Biochemist: The target is the molybdopterin synthase catalytic subunit from a Rhodobiaceae bacterium.

Target sequence: MIKVQIQKKKFNPQKILKNAEKDKKYGALVSFIGSVREETSNGKIKSLFIEHYENMAEKVIYKTALSAKEKWNLDYCYIIHRYGKLNAGESIVMVITCSKHRKEAYAANQHIIDWLKINAPFWKKEIFENESKWVEQTV

Starting minibinder: EKIYKVKAGGKEYNLSEKEIKKVLKEADKKLSDEAIENLVEELREDAPKARQILKVFLLFYQLFINQ

Structure prediction before any mutation:
């Protein structure tokens, strides 16, 4: 099963984990949570503004999740990513991968996270007290 | 004519402005010609947001259009 959610509203990682553990037949669950850091190389931020391109973000991420599910024989793959204004400390993204054994769940999770970092269809603007800057996507 | 080097989805592209306009139009048919021209102008100015948008369009084009 694959589920991809692109949303403005905050999400609760604990609730998402509880739902992923419902009806279990897999031996491993790996989760990753990315959050808005308070301190960056450009200083202390107030919030992060994230834009995405409607109808492309979800489709592209879903195809990547499907590819990972096939490659690592995942039982479940869940990806949620926010857009809009996120305050420092808020969760941006969560990736859950579930499989029979830990190696596949870890490998798939890392692959999806690395893919999102490089190819994410999201644009991030750091908002400071008196200025804002778009964040470049680099390796 | 200026060539834009862009990496998207593990693939390297070398695109003219004409080719960029084609990718943008084919990837999102709702884009007006004016919106396309504005994005190309931002690419000429090396705006970081414009480059990131182009990467997303190229990735979408690769996955769903150029099959």
């Amino acid at each position: 099963m694959i589920k991809v959610q692109i949303q403005k509203k905050k999400f609760n990682p604990q609730k998402i984990l509880k739902n992923a553990e419902k009806d279990k037949k897999y031996g491993a669950l790996v989760s990753f949570i990315g959050s808005v850091r308070e301190e960056t190389s450009n200083g202390k931020i107030k919030s992060l503004f994230i834009e995405h391109y409607e109808n492309m973000a979800e489709k592209v991420i879903y195809k990547t999740a499907l590819s990972a599910k096939e490659k690592w024989n995942l039982d479940y793959c869940y990806i949620i990513h926010r857009y809009g204004k996120l305050n420092a400390g808020e969760s941006i993204v969560m990736v859950i991968t579930c499989s029979k054994h830990r190696k596949e769940a870890y490998a798939a999770n890392q692959h999806i996270i690395d893919w999102l970092k490089i190819n994410a269809p999201f644009w991030k603007k750091e908002i400071f007290e008196n200025e804002s800057k778009w964040v470049e996507q680099t390796v | 004519e200026k060539i834009y080097k862009v990496k998207a989805g593990g693939k390297e592209y070398n695109l003219s402005e004409k080719e960029i306009k084609k990718v943008l139009k084919e990837a999102d048919k709702k884009l007006s010609d004016e919106a396309i021209e504005n994005l190309v102008e931002e690419l000429r100015e090396d705006a970081p947001k414009a480059r990131q948008i182009l990467k997303v369009f190229l990735l979408f084009y690769q996955l769903f259009i150029n099959q």

Structural biologist: All structures and binding effects here come from computation rather than measurement.

Biochemist: What does phenylalanine in place of the binder's Pro48 do?

Structural biologist: Pro48, in the third helix, has no stable target contact. The substitution brings a large predicted gain and becomes the template. Phe48 lies against the target's Trp123, Trp134, Val135 and Glu136, and binder Arg51 gains a salt bridge to Glu136. The ring probably helps by covering tryptophan surface that proline leaves unused.

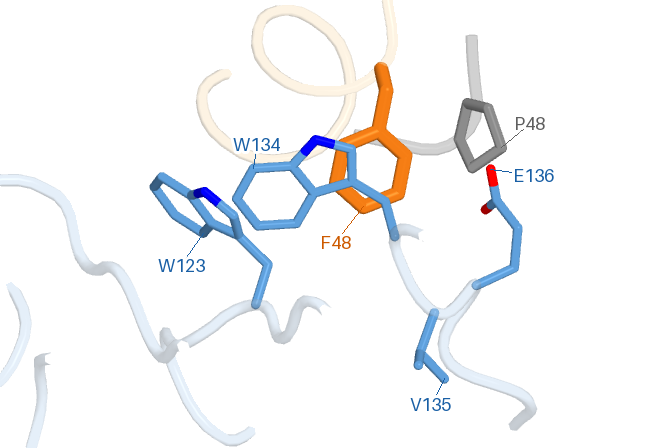
Phenylalanine in place of Pro48 beside Trp123, Trp134, Val135 and Glu136, with the old side chain gray, the new orange and target residues blue. Here and below, any dashes link polar atoms that lie close in one sampled model; the description keeps to bonds found in a majority of the models.

Biochemist: How about lysine in place of Ile53 and threonine in place of Val56?

Structural biologist: In the same helix, Ile53 touches the target's Tyr53 and Trp123, and Val56 its Met56 and Pro121. The candidate scores below the template. Lys53 only grazes those rings, while Thr56 keeps valine's partners. Added polarity on a nonpolar surface may be the cost, but neither substitution can be singled out.

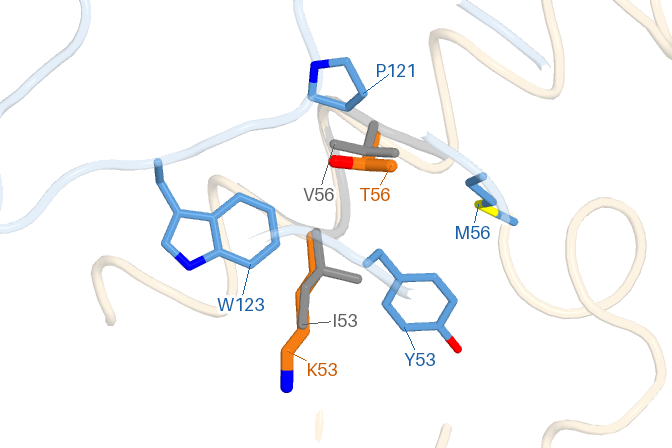
Lysine in place of Ile53 and threonine in place of Val56, with target Tyr53, Met56, Pro121 and Trp123.

Biochemist: And leucine in place of Lys7, with arginine in place of Phe48?

Structural biologist: Lys7, in the first strand, brushes the target's Val139, and Phe48 covers the tryptophan patch. This is expected to be a much weaker binder, and no reliable pose emerges. Losing the ring is a plausible cause, though the substitutions come together.

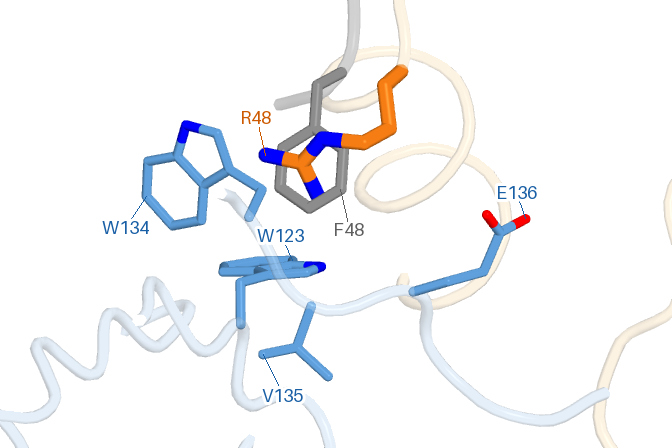
Arginine in place of Phe48, with target Trp123, Trp134, Val135 and Glu136.

Biochemist: What about asparagine in place of Lys29?

Structural biologist: This loop residue has no lasting hold on the target. The candidate scores level with the template, which stays. Asn29 makes no steady contact either, which probably explains the indifference.

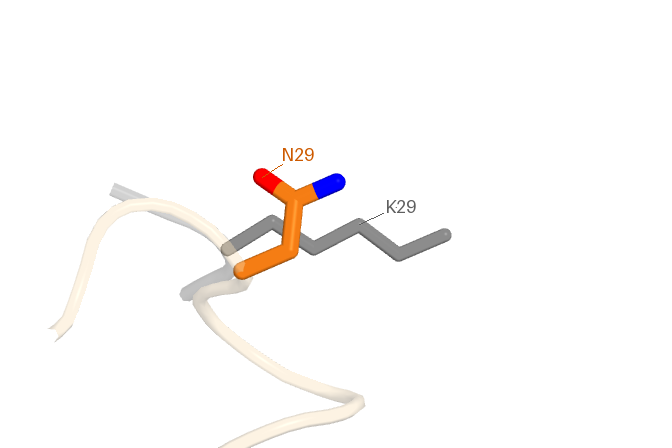
Asparagine in place of Lys29, with no target residue close enough to draw.

Biochemist: Arginine in place of Gly9, plus methionine in place of Ile53?

Structural biologist: Gly9, in a loop, forms a backbone hydrogen bond with the target's Asn119, and Ile53 meets its Tyr53 and Trp123. The modelled interface deteriorates, so both substitutions are dropped. The new residues keep those same interactions, leaving the loss unexplained by contacts.

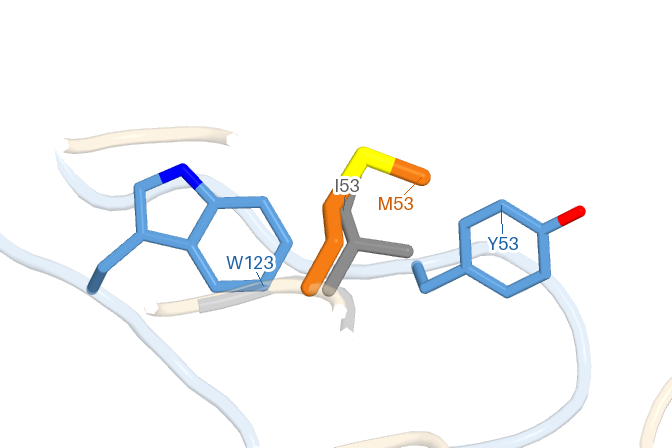
Methionine in place of Ile53, with target Tyr53 and Trp123.

Biochemist: What of lysine in place of Ile53, now with leucine in place of Phe57?

Structural biologist: Ile53 rests on the target's Tyr53 and Trp123, and Phe57, a helical turn along, on Tyr53 and Met56. The pair is predicted to stabilize the complex, and both enter the template. Lys53 retains Tyr53, and Leu57 keeps both partners. Binder Asp28 and Val56 now nestle against Tyr53, with Asp28 also reaching Met56. The smaller leucine may let its neighbors settle closer, though its effect is not isolated.

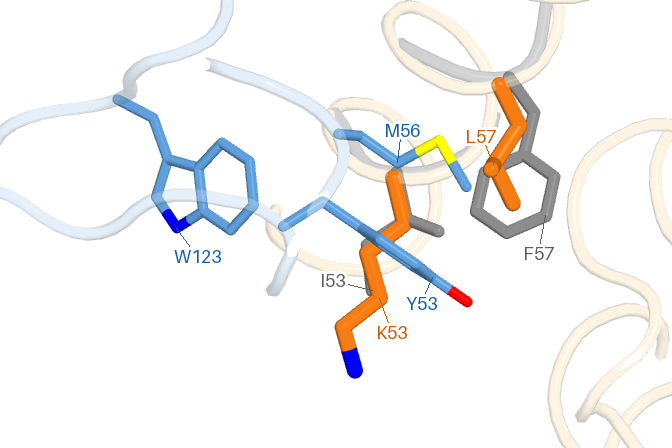
Leucine in place of Phe57 and lysine in place of Ile53, with target Tyr53, Met56 and Trp123.

Biochemist: What happens with proline in place of Phe48?

Structural biologist: Phe48 spans the target's Trp123, Trp134, Val135 and Glu136. Reverting it gives a large predicted loss, with no dependable pose. Proline presumably cannot supply the ring's broad surface.

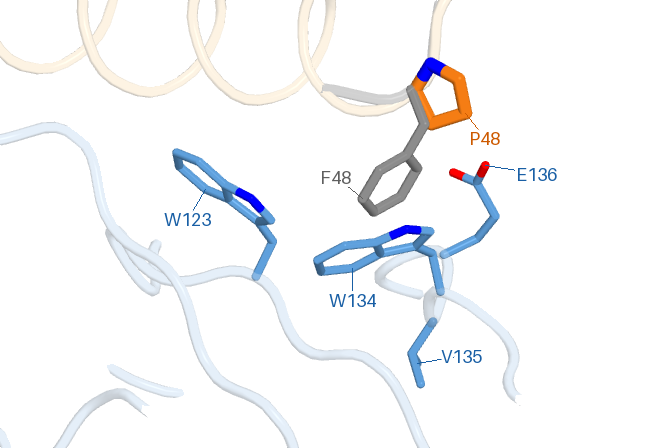
Proline in place of Phe48, laid onto the earlier design's pose, with target Trp123, Trp134, Val135 and Glu136.

Biochemist: And proline in place of Phe48 together with glutamine in place of Leu58?

Structural biologist: Phe48 sits on the tryptophans, while Leu58, in the same helix, has no consistent target contact. The candidate scores far below the template. Neither new residue engages the target, and the binder shifts: its Leu24 and Ala27 meet target Tyr53, while Gly9 and Asp28 lose their hydrogen bonds. The missing ring could suffice to explain the loss.

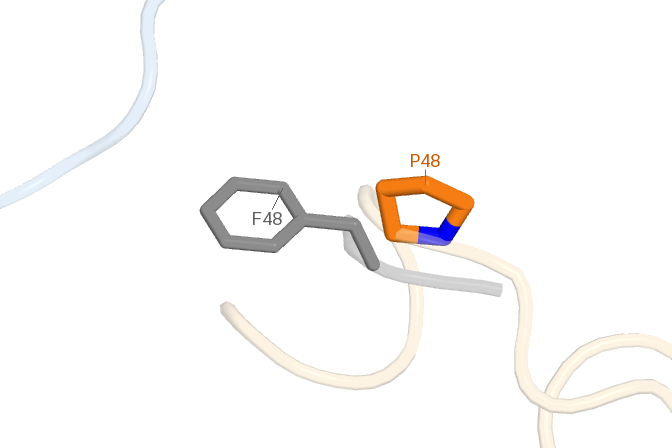
Proline in place of Phe48, with the old binder laid onto the new pose and no target residue close enough to draw.

Biochemist: How does arginine in place of Lys55 fare?

Structural biologist: Lys55, in the third helix, only skims the target's Gln137. The modelled interface improves, and Arg55 joins the template. It lies against Gln137 and hydrogen-bonds to the backbone of target Ala120 and Phe122. The charge is unchanged, so the benefit likely comes from the guanidinium group's reach and multiple donors.

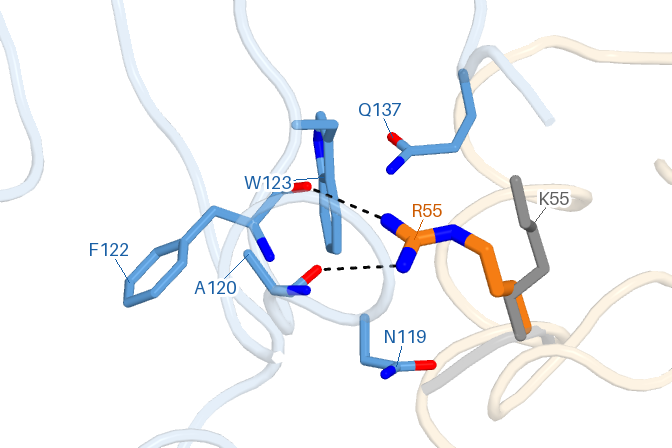
Arginine in place of Lys55, with target Asn119, Ala120, Phe122, Trp123 and Gln137.

Biochemist: Histidine in place of Arg51, and phenylalanine in place of Gln52?

Structural biologist: On that helix, Arg51 forms a salt bridge with the target's Glu136, and Gln52 leans on its Trp123. Together the substitutions are predicted to destabilize the complex severely, and are discarded. Phe52 touches target His52, Pro121, Phe122 and Trp123, but the salt bridge disappears, as does Arg55's bond to Phe122. The added packing apparently fails to repay those polar interactions.

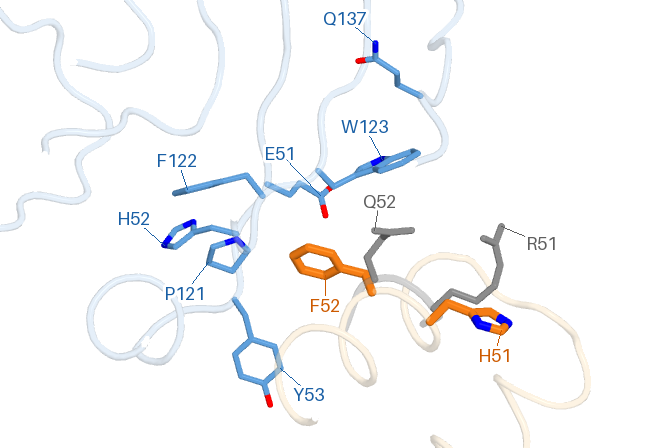
Phenylalanine in place of Gln52 and histidine in place of Arg51, with target Glu51, His52, Tyr53, Pro121, Phe122, Trp123 and Gln137.

Biochemist: What about tyrosine in place of Lys49, with histidine in place of Leu59?

Structural biologist: Both are in the third helix. Lys49 pairs with the target's Glu51 and touches Trp134, while Leu59 sits against its Val60 and Trp115. A large predicted loss follows, with no trustworthy pose, so the template stands. Removing a charge pair or putting a polar ring on a hydrophobic patch could each be responsible.

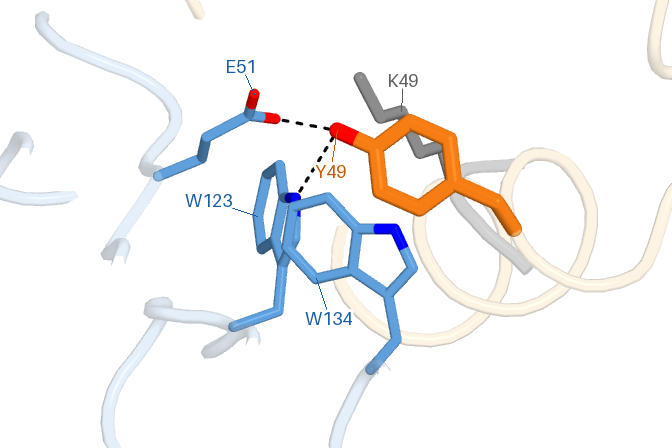
Tyrosine in place of Lys49, with target Glu51, Trp123 and Trp134.

Biochemist: And arginine in place of Leu31?

Structural biologist: This loop leucine has only glancing contact with the target's Tyr53. The candidate is expected to be a far weaker binder. Arg31 hydrogen-bonds to Tyr53 and lies against it, but binder Asp28 stops packing there, and Gly10 loses its backbone bond to target Asn119. The new bond may come at the price of disturbing the wider fit.

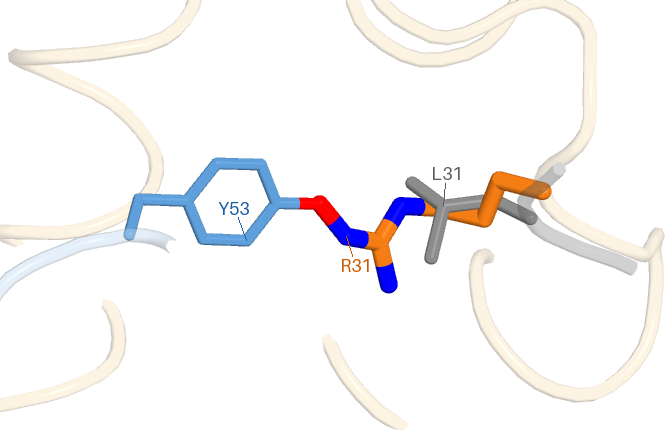
Arginine in place of Leu31, with target Tyr53.

Biochemist: What does proline in place of Phe48 do now that the template has Arg55?

Structural biologist: Phe48 still covers the target's Trp123, Trp134, Val135 and Glu136. The modelled interface deteriorates sharply. Pro48 just grazes Glu136, and binder Phe60 loses target Val60. Arg55 seemingly cannot compensate for the ring.

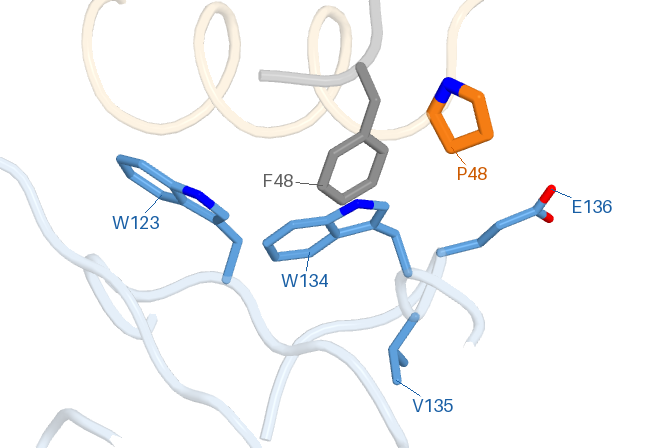
Proline in place of Phe48, with target Trp123, Trp134, Val135 and Glu136.

Biochemist: Alanine in place of Asp28, with phenylalanine in place of Leu63?

Structural biologist: From its loop, Asp28 hydrogen-bonds to the target's Tyr53 and touches Met56. Leu63, late in the third helix, meets target Val60 and Lys63. The candidate scores well below the template. Phe63 adds target Trp115, but Ala28 loses contact, Phe48 leaves Trp123 and Arg51's salt bridge breaks. Either the lost tether or the extra bulk might shift the binder.

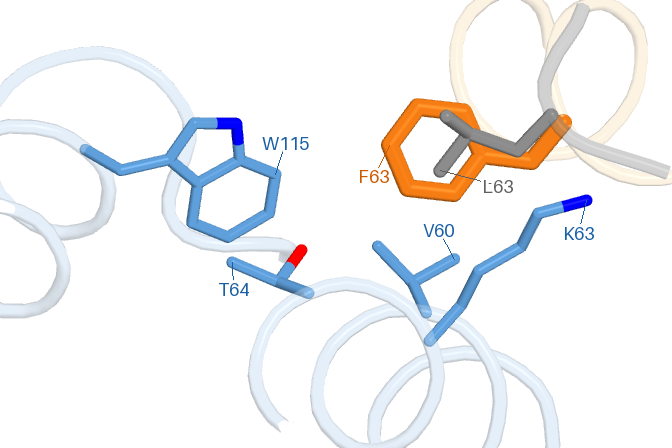
Phenylalanine in place of Leu63, with target Val60, Lys63, Thr64 and Trp115.

Biochemist: How about isoleucine in place of Lys7?

Structural biologist: This strand lysine hardly reaches the target's Val139. Predicted binding is essentially unchanged, and the template keeps lysine. Ile7 does pack against Val139, but that contact is probably too peripheral to matter.

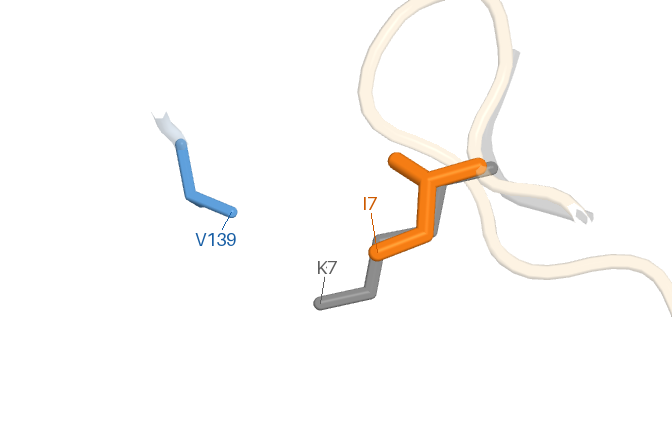
Isoleucine in place of Lys7, with target Val139.

Biochemist: And lysine in place of Phe48?

Structural biologist: The ring lies across the target's Trp123, Trp134, Val135 and Glu136. Lysine is predicted to destabilize the complex greatly. It merely brushes Trp134 and Glu136, and binder Asp28 loses its hold on target Tyr53. A flexible, charged chain seems a poor substitute for an aromatic face, even beside a glutamate.

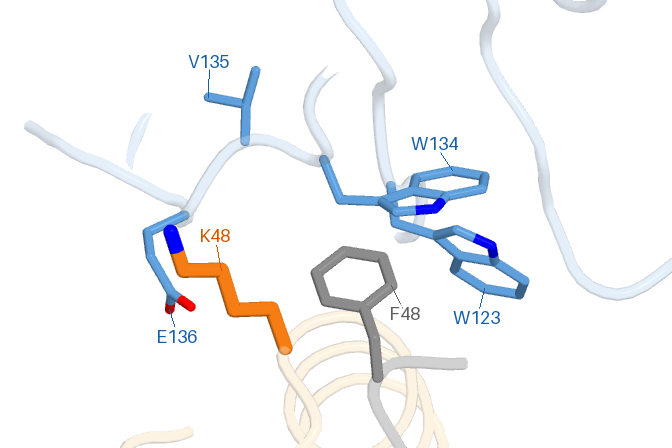
Lysine in place of Phe48, with target Trp123, Trp134, Val135 and Glu136.

Biochemist: Which design comes out best overall?

Structural biologist: The template carrying Phe48, Lys53, Leu57 and Arg55. It has a confidently modelled interface and a large predicted gain over the start.

Final sequence: EKIYKVKAGGKEYNLSEKEIKKVLKEADKKLSDEAIENLVEELREDAFKARQKLRVLLLFYQLFINQ

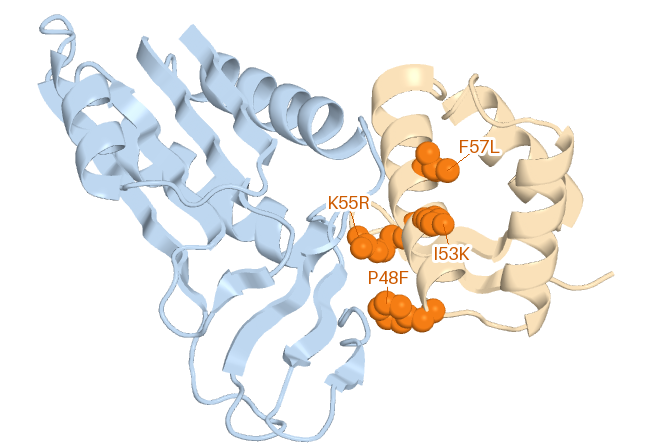
The final complex, with the target pale blue, the binder pale orange and side chains that differ from the start as orange spheres.

Biochemist: So what does this target want from a binder?

Structural biologist: The predictions favor an interface carried by the binder's third helix, above all with an aromatic ring at position 48 against the target's Trp123 and Trp134. Binder Val56, Leu57, Leu59, Phe60, Leu63 and Phe64 supply nonpolar side chains for the surface around target Tyr53, Met56, Val60 and Trp115. Lysine at 53 is favored in the pairing with Leu57.

Around that core, the models favor positive residues: binder Lys49 and Arg51 for target Glu51 and Glu136, and Arg55 for the backbone of Ala120 and Phe122. In the binder's loops, Asp28 holds target Tyr53, while Gly9 and Gly10 bond to Asn119.

The predictions disfavor proline or a positive side chain at 48, and arginine at 31. Less certainly, since these substitutions come in pairs, they argue against polar residues at 56 and 59, and against giving up the salt bridges or Asp28 for extra packing.